User: The site on this bacterial polyketide cyclase mixes greasy side chains with charged and polar ones, across helices, strands and loops. How can a nanobody cover the former without stranding the latter away from water?

Target: MSIANTWGTSPEERRLSYPCDRLIAHPADSLYRGVTIDASPQTVFRWLCQMGVAPYSYDWIDNCGRKSPRALTPGLEDLVVGQDVMEIFQLADFAYDQHLTLRIKANSRAQRLFGDIAVSYLIVAKGARSCRLLVKLVVQPPPGVWGKLTRSLLPWGDLIMMRRQLLNFKQLAERRGIEGHSHLG

Starting nanobody: QVQLQESGGGLVQAGGSLRLSCTVSGRIATYYTMGWFRQAAGKGREFVAAMTWALGGTYHTDSVKGRFTISKDSAKNTMYLQMNSLKPEDTAVYYCAHNRYLTLDFSEEMFDNWGQGTQVTVSS

Modelled complex:
Amino acid sequence: MSIANTWGTSPEERRLSYPCDRLIAHPADSLYRGVTIDASPQTVFRWLCQMGVAPYSYDWIDNCGRKSPRALTPGLEDLVVGQDVMEIFQLADFAYDQHLTLRIKANSRAQRLFGDIAVSYLIVAKGARSCRLLVKLVVQPPPGVWGKLTRSLLPWGDLIMMRRQLLNFKQLAERRGIEGHSHLG
Amino acid sequence: QVQLQESGGGLVQAGGSLRLSCTVSGRIATYYTMGWFRQAAGKGREFVAAMTWALGGTYHTDSVKGRFTISKDSAKNTMYLQMNSLKPEDTAVYYCAHNRYLTLDFSEEMFDNWGQGTQVTVSS
Repeated sequence: MSIANTWGTSPEERRLSYPCDRLIAHPADSLYRGVTIDASPQTVFRWLCQMGVAPYSYDWIDNCGRKSPRALTPGLEDLVVGQDVMEIFQLADFAYDQHLTLRIKANSRAQRLFGDIAVSYLIVAKGARSCRLLVKLVVQPPPGVWGKLTRSLLPWGDLIMMRRQLLNFKQLAERRGIEGHSHLG
Repeated sequence: QVQLQESGGGLVQAGGSLRLSCTVSGRIATYYTMGWFRQAAGKGREFVAAMTWALGGTYHTDSVKGRFTISKDSAKNTMYLQMNSLKPEDTAVYYCAHNRYLTLDFSEEMFDNWGQGTQVTVSS
């Protein structure tokens, strides 16, 4: 498999079952991403919830030039299945501190352009203050010649955007003081 | 809090079989990790087998691979360790362990909740 399909993951991590696997029965492609984050699963999950207000990748590309917030936004941890996430997705399933799973909006222009897509962000603990943030995308591309082009290009396009997103989450989650640290005056 | 209730230990002859059970109760997450560890007299606790509950992955240490099988009954929230072809070196106190998070790190320190242990003795 190319790095565009597997970036940052091990074969063992790619053999896990992901919640998105049950959302698309016969996916044409599976894409895997992973980063190590030296923060608690709870802290990482709080940053995943921030996808409710911004994509955290390249803001000039996928956020209309608006800046993704660098502080946690109150209320985003009150998750509701069906809520909008990152413009083109809806929240399909979640478990607090463990995973967020998204699906591209049905009958949307994005679905016609990119196909049917489900995405799981899965948190695997490595210690009290360290985890692996793993992402699996399962993709059923659109039919025809456009679908063939999408199958060739989407893994690379997604890698570019998602690598930035995961590195931004890593940077934000690893900042000092987020884990309840305080300064005494 | 999670409570662990072990059963099934005892005395068996070498080459025999035994099945250990561990029932999990209390505040149970969907994605958690269960493990079996053992401690022989005068030695540290060592990893035997583990499973990732909702995802269904199973893992065994090399010395028991092919002889021990970890399994579950989801309806009863019970994990099993089927131990076949037992050897005297398998004699130990066997412990059930629980981690509230999904992990692929099966070191002892990753598990916060432990059972009381059940003695398995294999005579030659």

Expert: Swaps in the binder can probe that, each compared with the working design, the best so far. All structures and binding effects here are computed, and none has been tested experimentally. Numbering is sequential along each chain, not by an antibody scheme.

User: Do Y31E and T103K make it a weaker binder?

Expert: Yes, far weaker in the prediction. Binder Y31, in CDR1, lies against target P19, A95, Q98 and H99, while T103, in CDR3, hydrogen-bonds to the backbone of target A125. The variant has no reliable pose. Charges may suit these spots poorly, but the swaps cannot be judged separately.

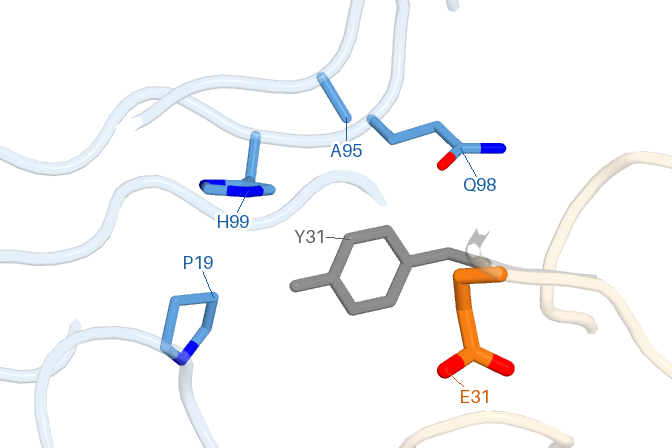
Y31E overlaid on the earlier design's pose, with the old side chain gray, the new one orange, and target P19, A95, Q98 and H99 blue. These views use one predicted model apiece and draw its polar contacts as dashes; the text goes by what most predictions agree on, which may be fewer bonds.

User: What's the effect of L104V on binding?

Expert: Negative, and strongly so in the model. Binder L104, in CDR3, rests on target E12 and L16, and with valine no convincing complex forms. The shorter side chain probably cannot reach that patch.

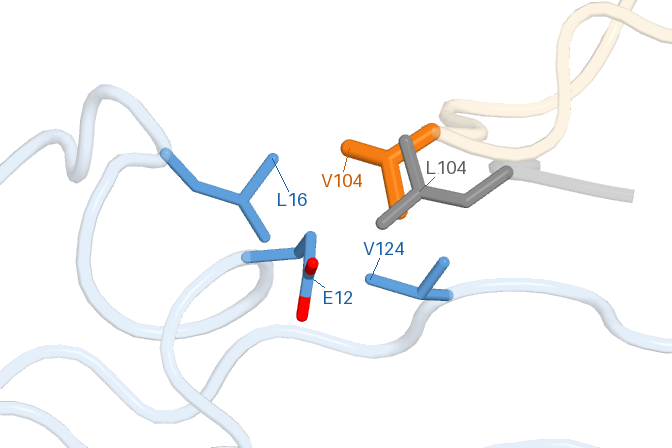
L104V beside target E12, L16 and V124.

User: State how Y101K with D105P alters the interaction.

Expert: The predicted interaction is greatly diminished. In CDR3, Y101 sits against target P41 and A125, and D105 grazes target K126. The variant's placement is uncertain. Losing the ring could cost packing, and proline could distort the loop.

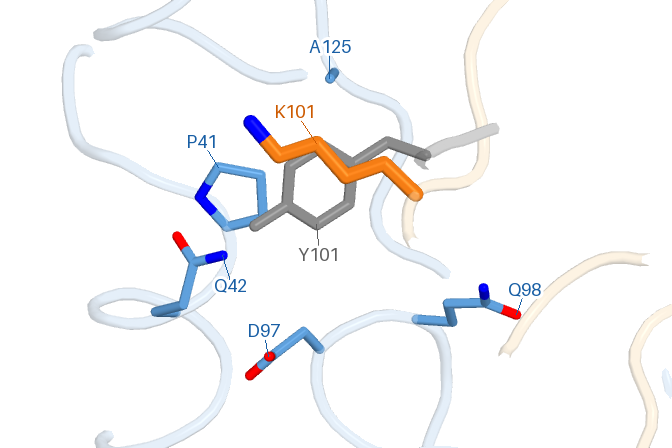
Y101K among target P41, Q42, D97, Q98 and A125.

User: In the model, does R100Y tighten or loosen the complex?

Expert: Neither; modelled binding is about the same, so R100 stays. This CDR3 residue makes a backbone hydrogen bond with target Q98, which tyrosine only brushes. The arginine side chain seems to contribute little.

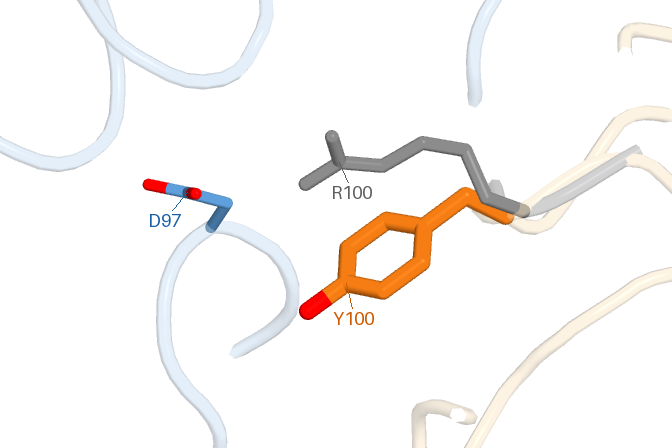
R100Y near target D97.

User: Do Y101M and L104F weaken binding?

Expert: Yes, predicted binding is much weaker. Binder Y101 covers target P41 and A125, and binder L104 meets target E12 and L16, but the variant finds no dependable pose. Methionine lacks tyrosine's flat face, and phenylalanine may be too bulky for leucine's place.

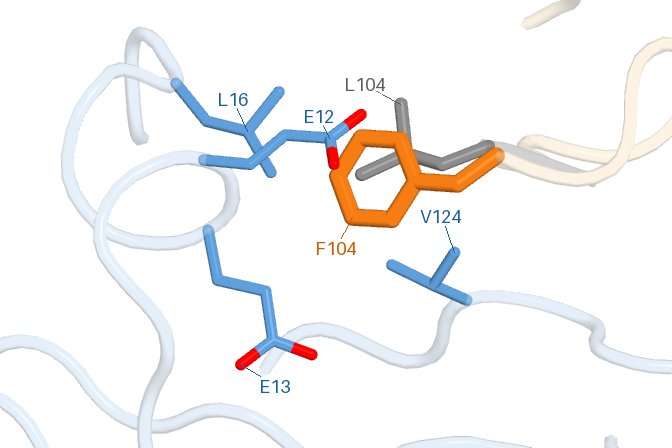
L104F beside target E12, E13, L16 and V124.

User: What's the effect of Y59K with L104E?

Expert: Negative, by a large predicted margin. Binder Y59, in CDR2, only skims target E12 and L16, where binder L104 packs. The variant cannot be placed with confidence. Repulsion between the new glutamate and target E12 is plausible, though this step doesn't isolate it.

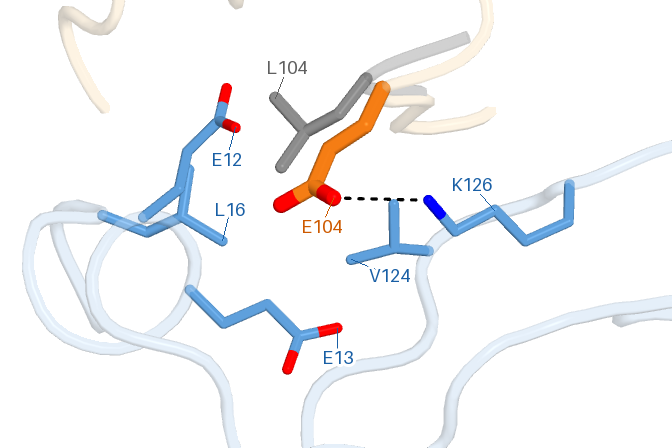
L104E with target E12, E13, L16, V124 and K126.

User: How do L55Q and Y101K alter the interaction?

Expert: It is diminished in the model. Binder Q55, in CDR2, keeps leucine's contact with target S17, and K101 still lies on target P41 and A125. Binder L104 gains target E13, but binder R100 loses its backbone bond to target Q98. The more polar replacements may pack less favorably on the same partners.

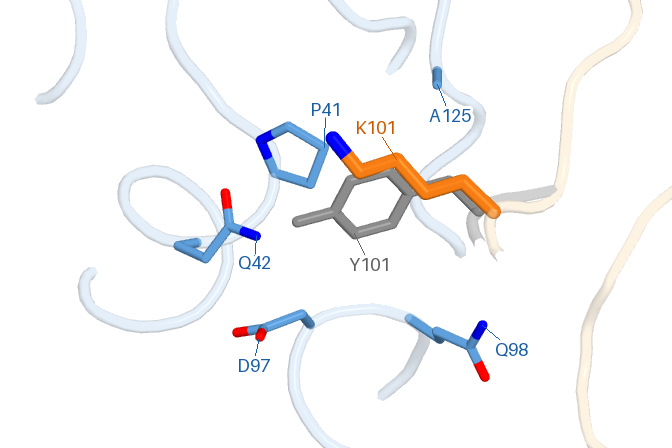
Y101K with target P41, Q42, D97, Q98 and A125.

User: Does G57N tighten or loosen the complex?

Expert: It tightens the modelled complex greatly, and N57 enters the working design. Glycine at this CDR2 position makes no lasting contact, whereas asparagine settles against target L16. It seems to add a foothold on a target loop, where its amide could also find polar partners.

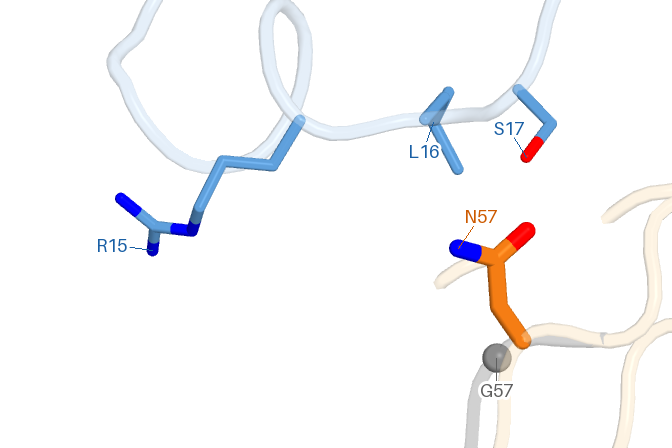
G57N beside target R15, L16 and S17.

User: Do L102I and T103I make a weaker binder?

Expert: Not weaker; it is predicted to be stronger, and both swaps are kept. In CDR3, I102 retains target L122 and the backbone-to-backbone hydrogen bond with target A125, but gives up target V124, which binder L104 picks up. Binder I103 trades threonine's hydrogen bond for packing on A125, while binder M110 loses that partner. Both isoleucines are beta-branched, which may suit an extended stretch along the target strand.

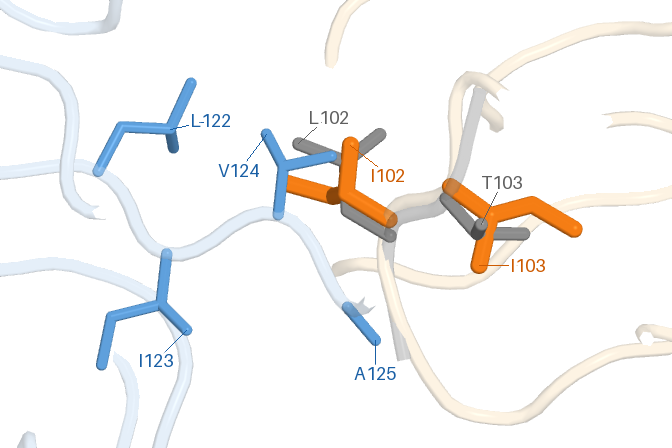
L102I and T103I along target L122, I123, V124 and A125.

User: What's the effect of N57H with M110Q?

Expert: Negative, with a large predicted loss. In the working design, N57 hydrogen-bonds to the backbone of target R15 and S17. Histidine keeps the contact with target L16 but makes neither bond. In CDR3, M110 leans on target K126, whereas glutamine only grazes K126 and G127. The lost bonds are a likely cause, though M110Q may contribute.

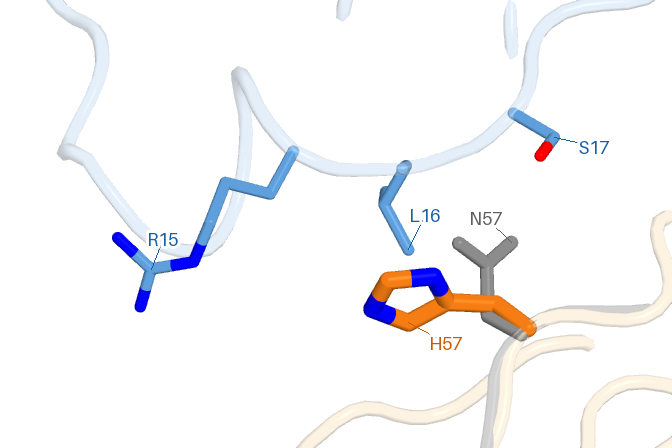
N57H beside target R15, L16 and S17.

User: State how L55S with Y101Q alters the interaction.

Expert: The computed interaction is diminished. Binder S55 keeps target S17 but loses P19. Binder Q101 stays on target P41 and A125, exchanging tyrosine's hydrogen bond to target Q42 for one to the backbone of target D97. That bond and some added packing by binder I102 and L104 apparently fail to make up for the lost nonpolar surface.

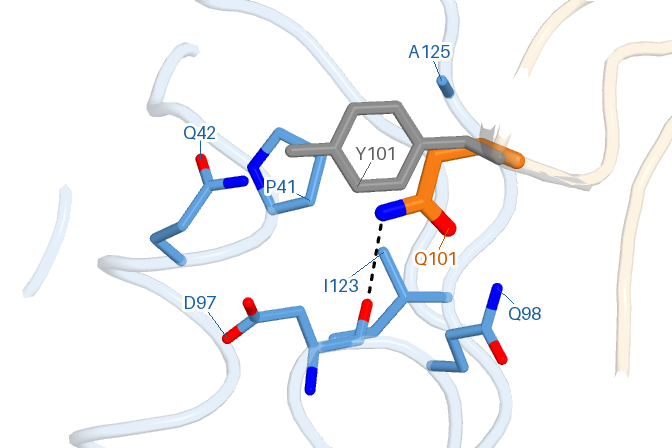
Y101Q among target P41, Q42, D97 and A125.

User: Do M34L and I102V tighten or loosen the complex?

Expert: They tighten it in the model, and both join the working design. Binder V102 keeps the backbone bond to target A125, and its packing shifts from target L122 to V124. Position 34, in CDR1, has no steady contact before or after, so the contacts don't clearly explain the gain.

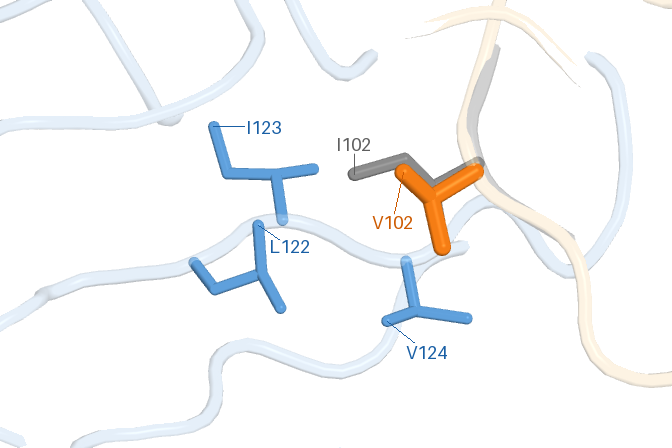
I102V beside target L122, I123 and V124.

User: Does L55D make it a weaker binder?

Expert: Yes, much weaker by prediction. Binder L55 rests on target S17 and makes a backbone hydrogen bond with it. Aspartate hardly reaches S17, and binder Y31 loses target P19. A carboxylate is costly to pull from water and probably finds no compensating partner here.

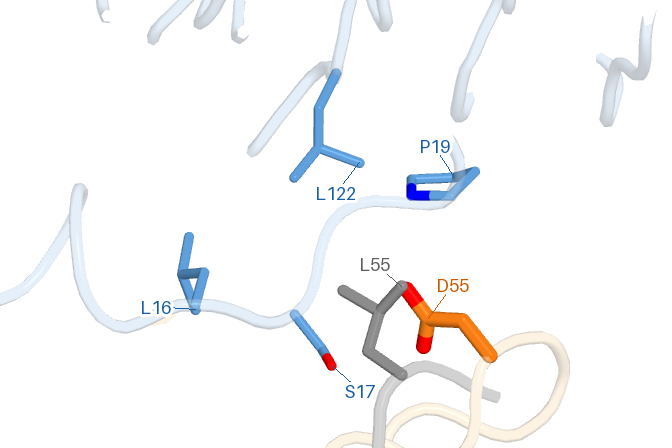
L55D among target L16, S17, P19 and L122.

User: What's the effect of T52L with A54G?

Expert: Positive in the model, so both carry forward. Neither original CDR2 residue holds a contact, while L52 brushes target L16 and G54 brushes target R22. Binder Y31 loses target P19, and binder L55 loses its backbone bond to target S17. These contacts don't account for the gain; a changed loop shape might.

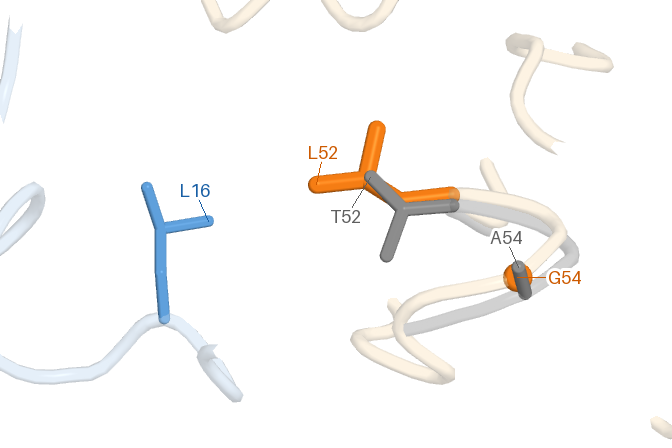
T52L and A54G near target L16.

User: How do N57G and L104E alter the interaction?

Expert: The predicted interaction is sharply diminished. Glycine removes the amide that bonds to target R15 and S17. Glutamate replaces a leucine nestled among target E12, E13, L16 and V124, presumably putting like charges together. No trustworthy pose emerges, and either swap could be responsible.

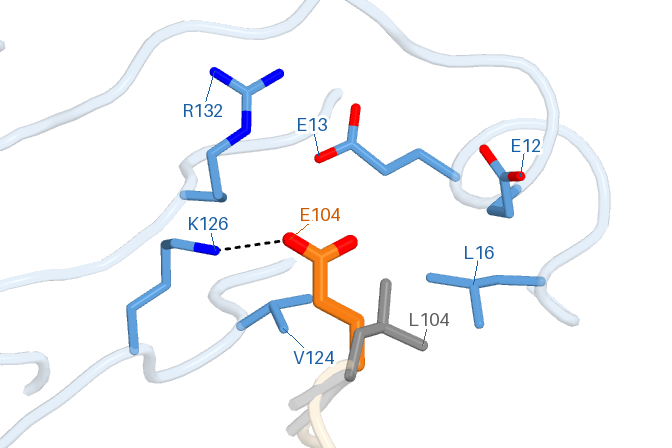
L104E among target E12, E13, L16, V124, K126 and R132.

User: Do N57F and Y101H tighten or loosen the complex?

Expert: They loosen the modelled complex greatly. Binder F57 still touches target L16 but cannot make asparagine's hydrogen bonds. Binder H101 keeps target P41 and A125 but loses the bond to Q42. Binder Y31 also loses its packing on target A95 and its bond to target H99. New contacts from binder T30, L55 and V102 apparently don't compensate.

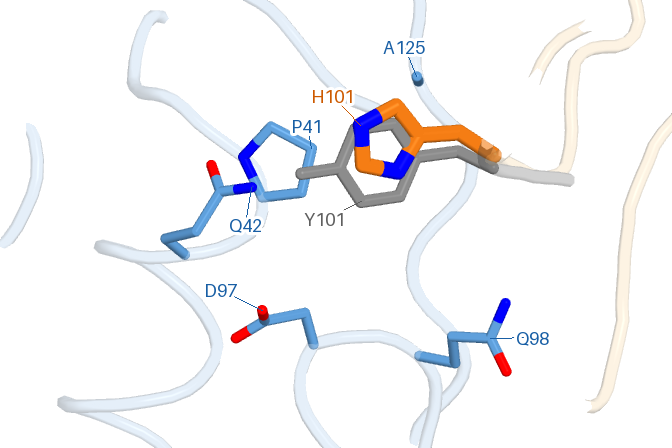
Y101H among target P41, Q42, D97, Q98 and A125.

User: Do Y101T and I103F weaken binding?

Expert: Yes, binding is expected to be weaker. Binder T101 keeps target A125 but loses P41 and the bond to Q42, probably because it is too short. Binder F103 lies on A125 as isoleucine does. Binder L104 loses target V124, although binder T30, L55 and M110 gain contacts.

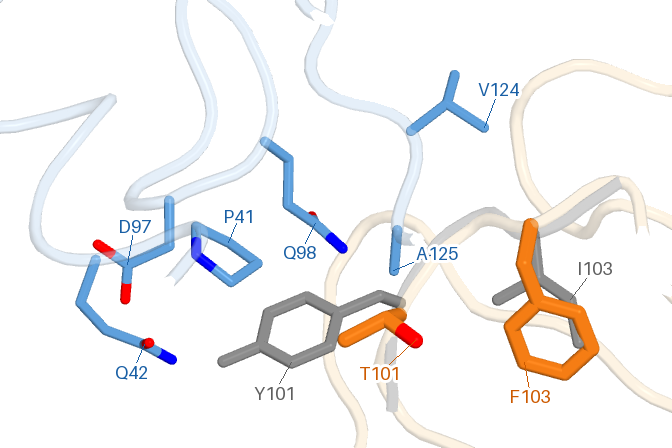
Y101T and I103F with target P41, Q42, V124 and A125.

User: Which design comes out best overall?

Expert: The one carrying M34L, T52L, A54G, G57N, L102V and T103I. It is predicted to bind far better than the start, with a confidently modelled interface.

Its sequence: QVQLQESGGGLVQAGGSLRLSCTVSGRIATYYTLGWFRQAAGKGREFVAAMLWGLGNTYHTDSVKGRFTISKDSAKNTMYLQMNSLKPEDTAVYYCAHNRYVILDFSEEMFDNWGQGTQVTVSS

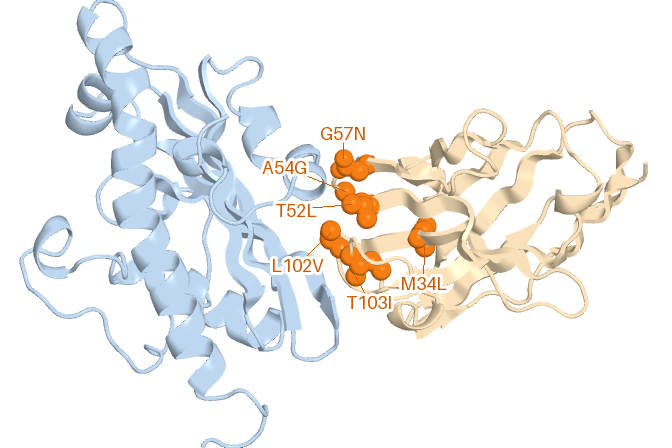
The whole final complex, with the target pale blue, the binder pale orange and the side chains that differ from the start as orange spheres.

User: What does this target want from a binder?

Expert: The predictions favor asparagine at binder position 57, bonding to the backbone of target R15 and S17 while touching L16. In CDR3, they favor V102 and I103 along the target strand at A125, leucine at 104 against target E12, E13, L16 and V124, and tyrosine at 101, covering target P41 and A125 and bonding to Q42. Binder Y31 holds the patch at target A95, Q98 and H99, and binder L55 rests on target S17. The evidence for binder positions 31 and 101 to 103 comes only from paired swaps, as does that for L34, L52 and G54, which make little or no contact.

The predictions argue most directly against valine at binder position 104, aspartate at 55 and glycine at 57. Paired swaps also caution against glutamate or phenylalanine at 104, rings at 57, and replacing the tyrosine at 31 or 101.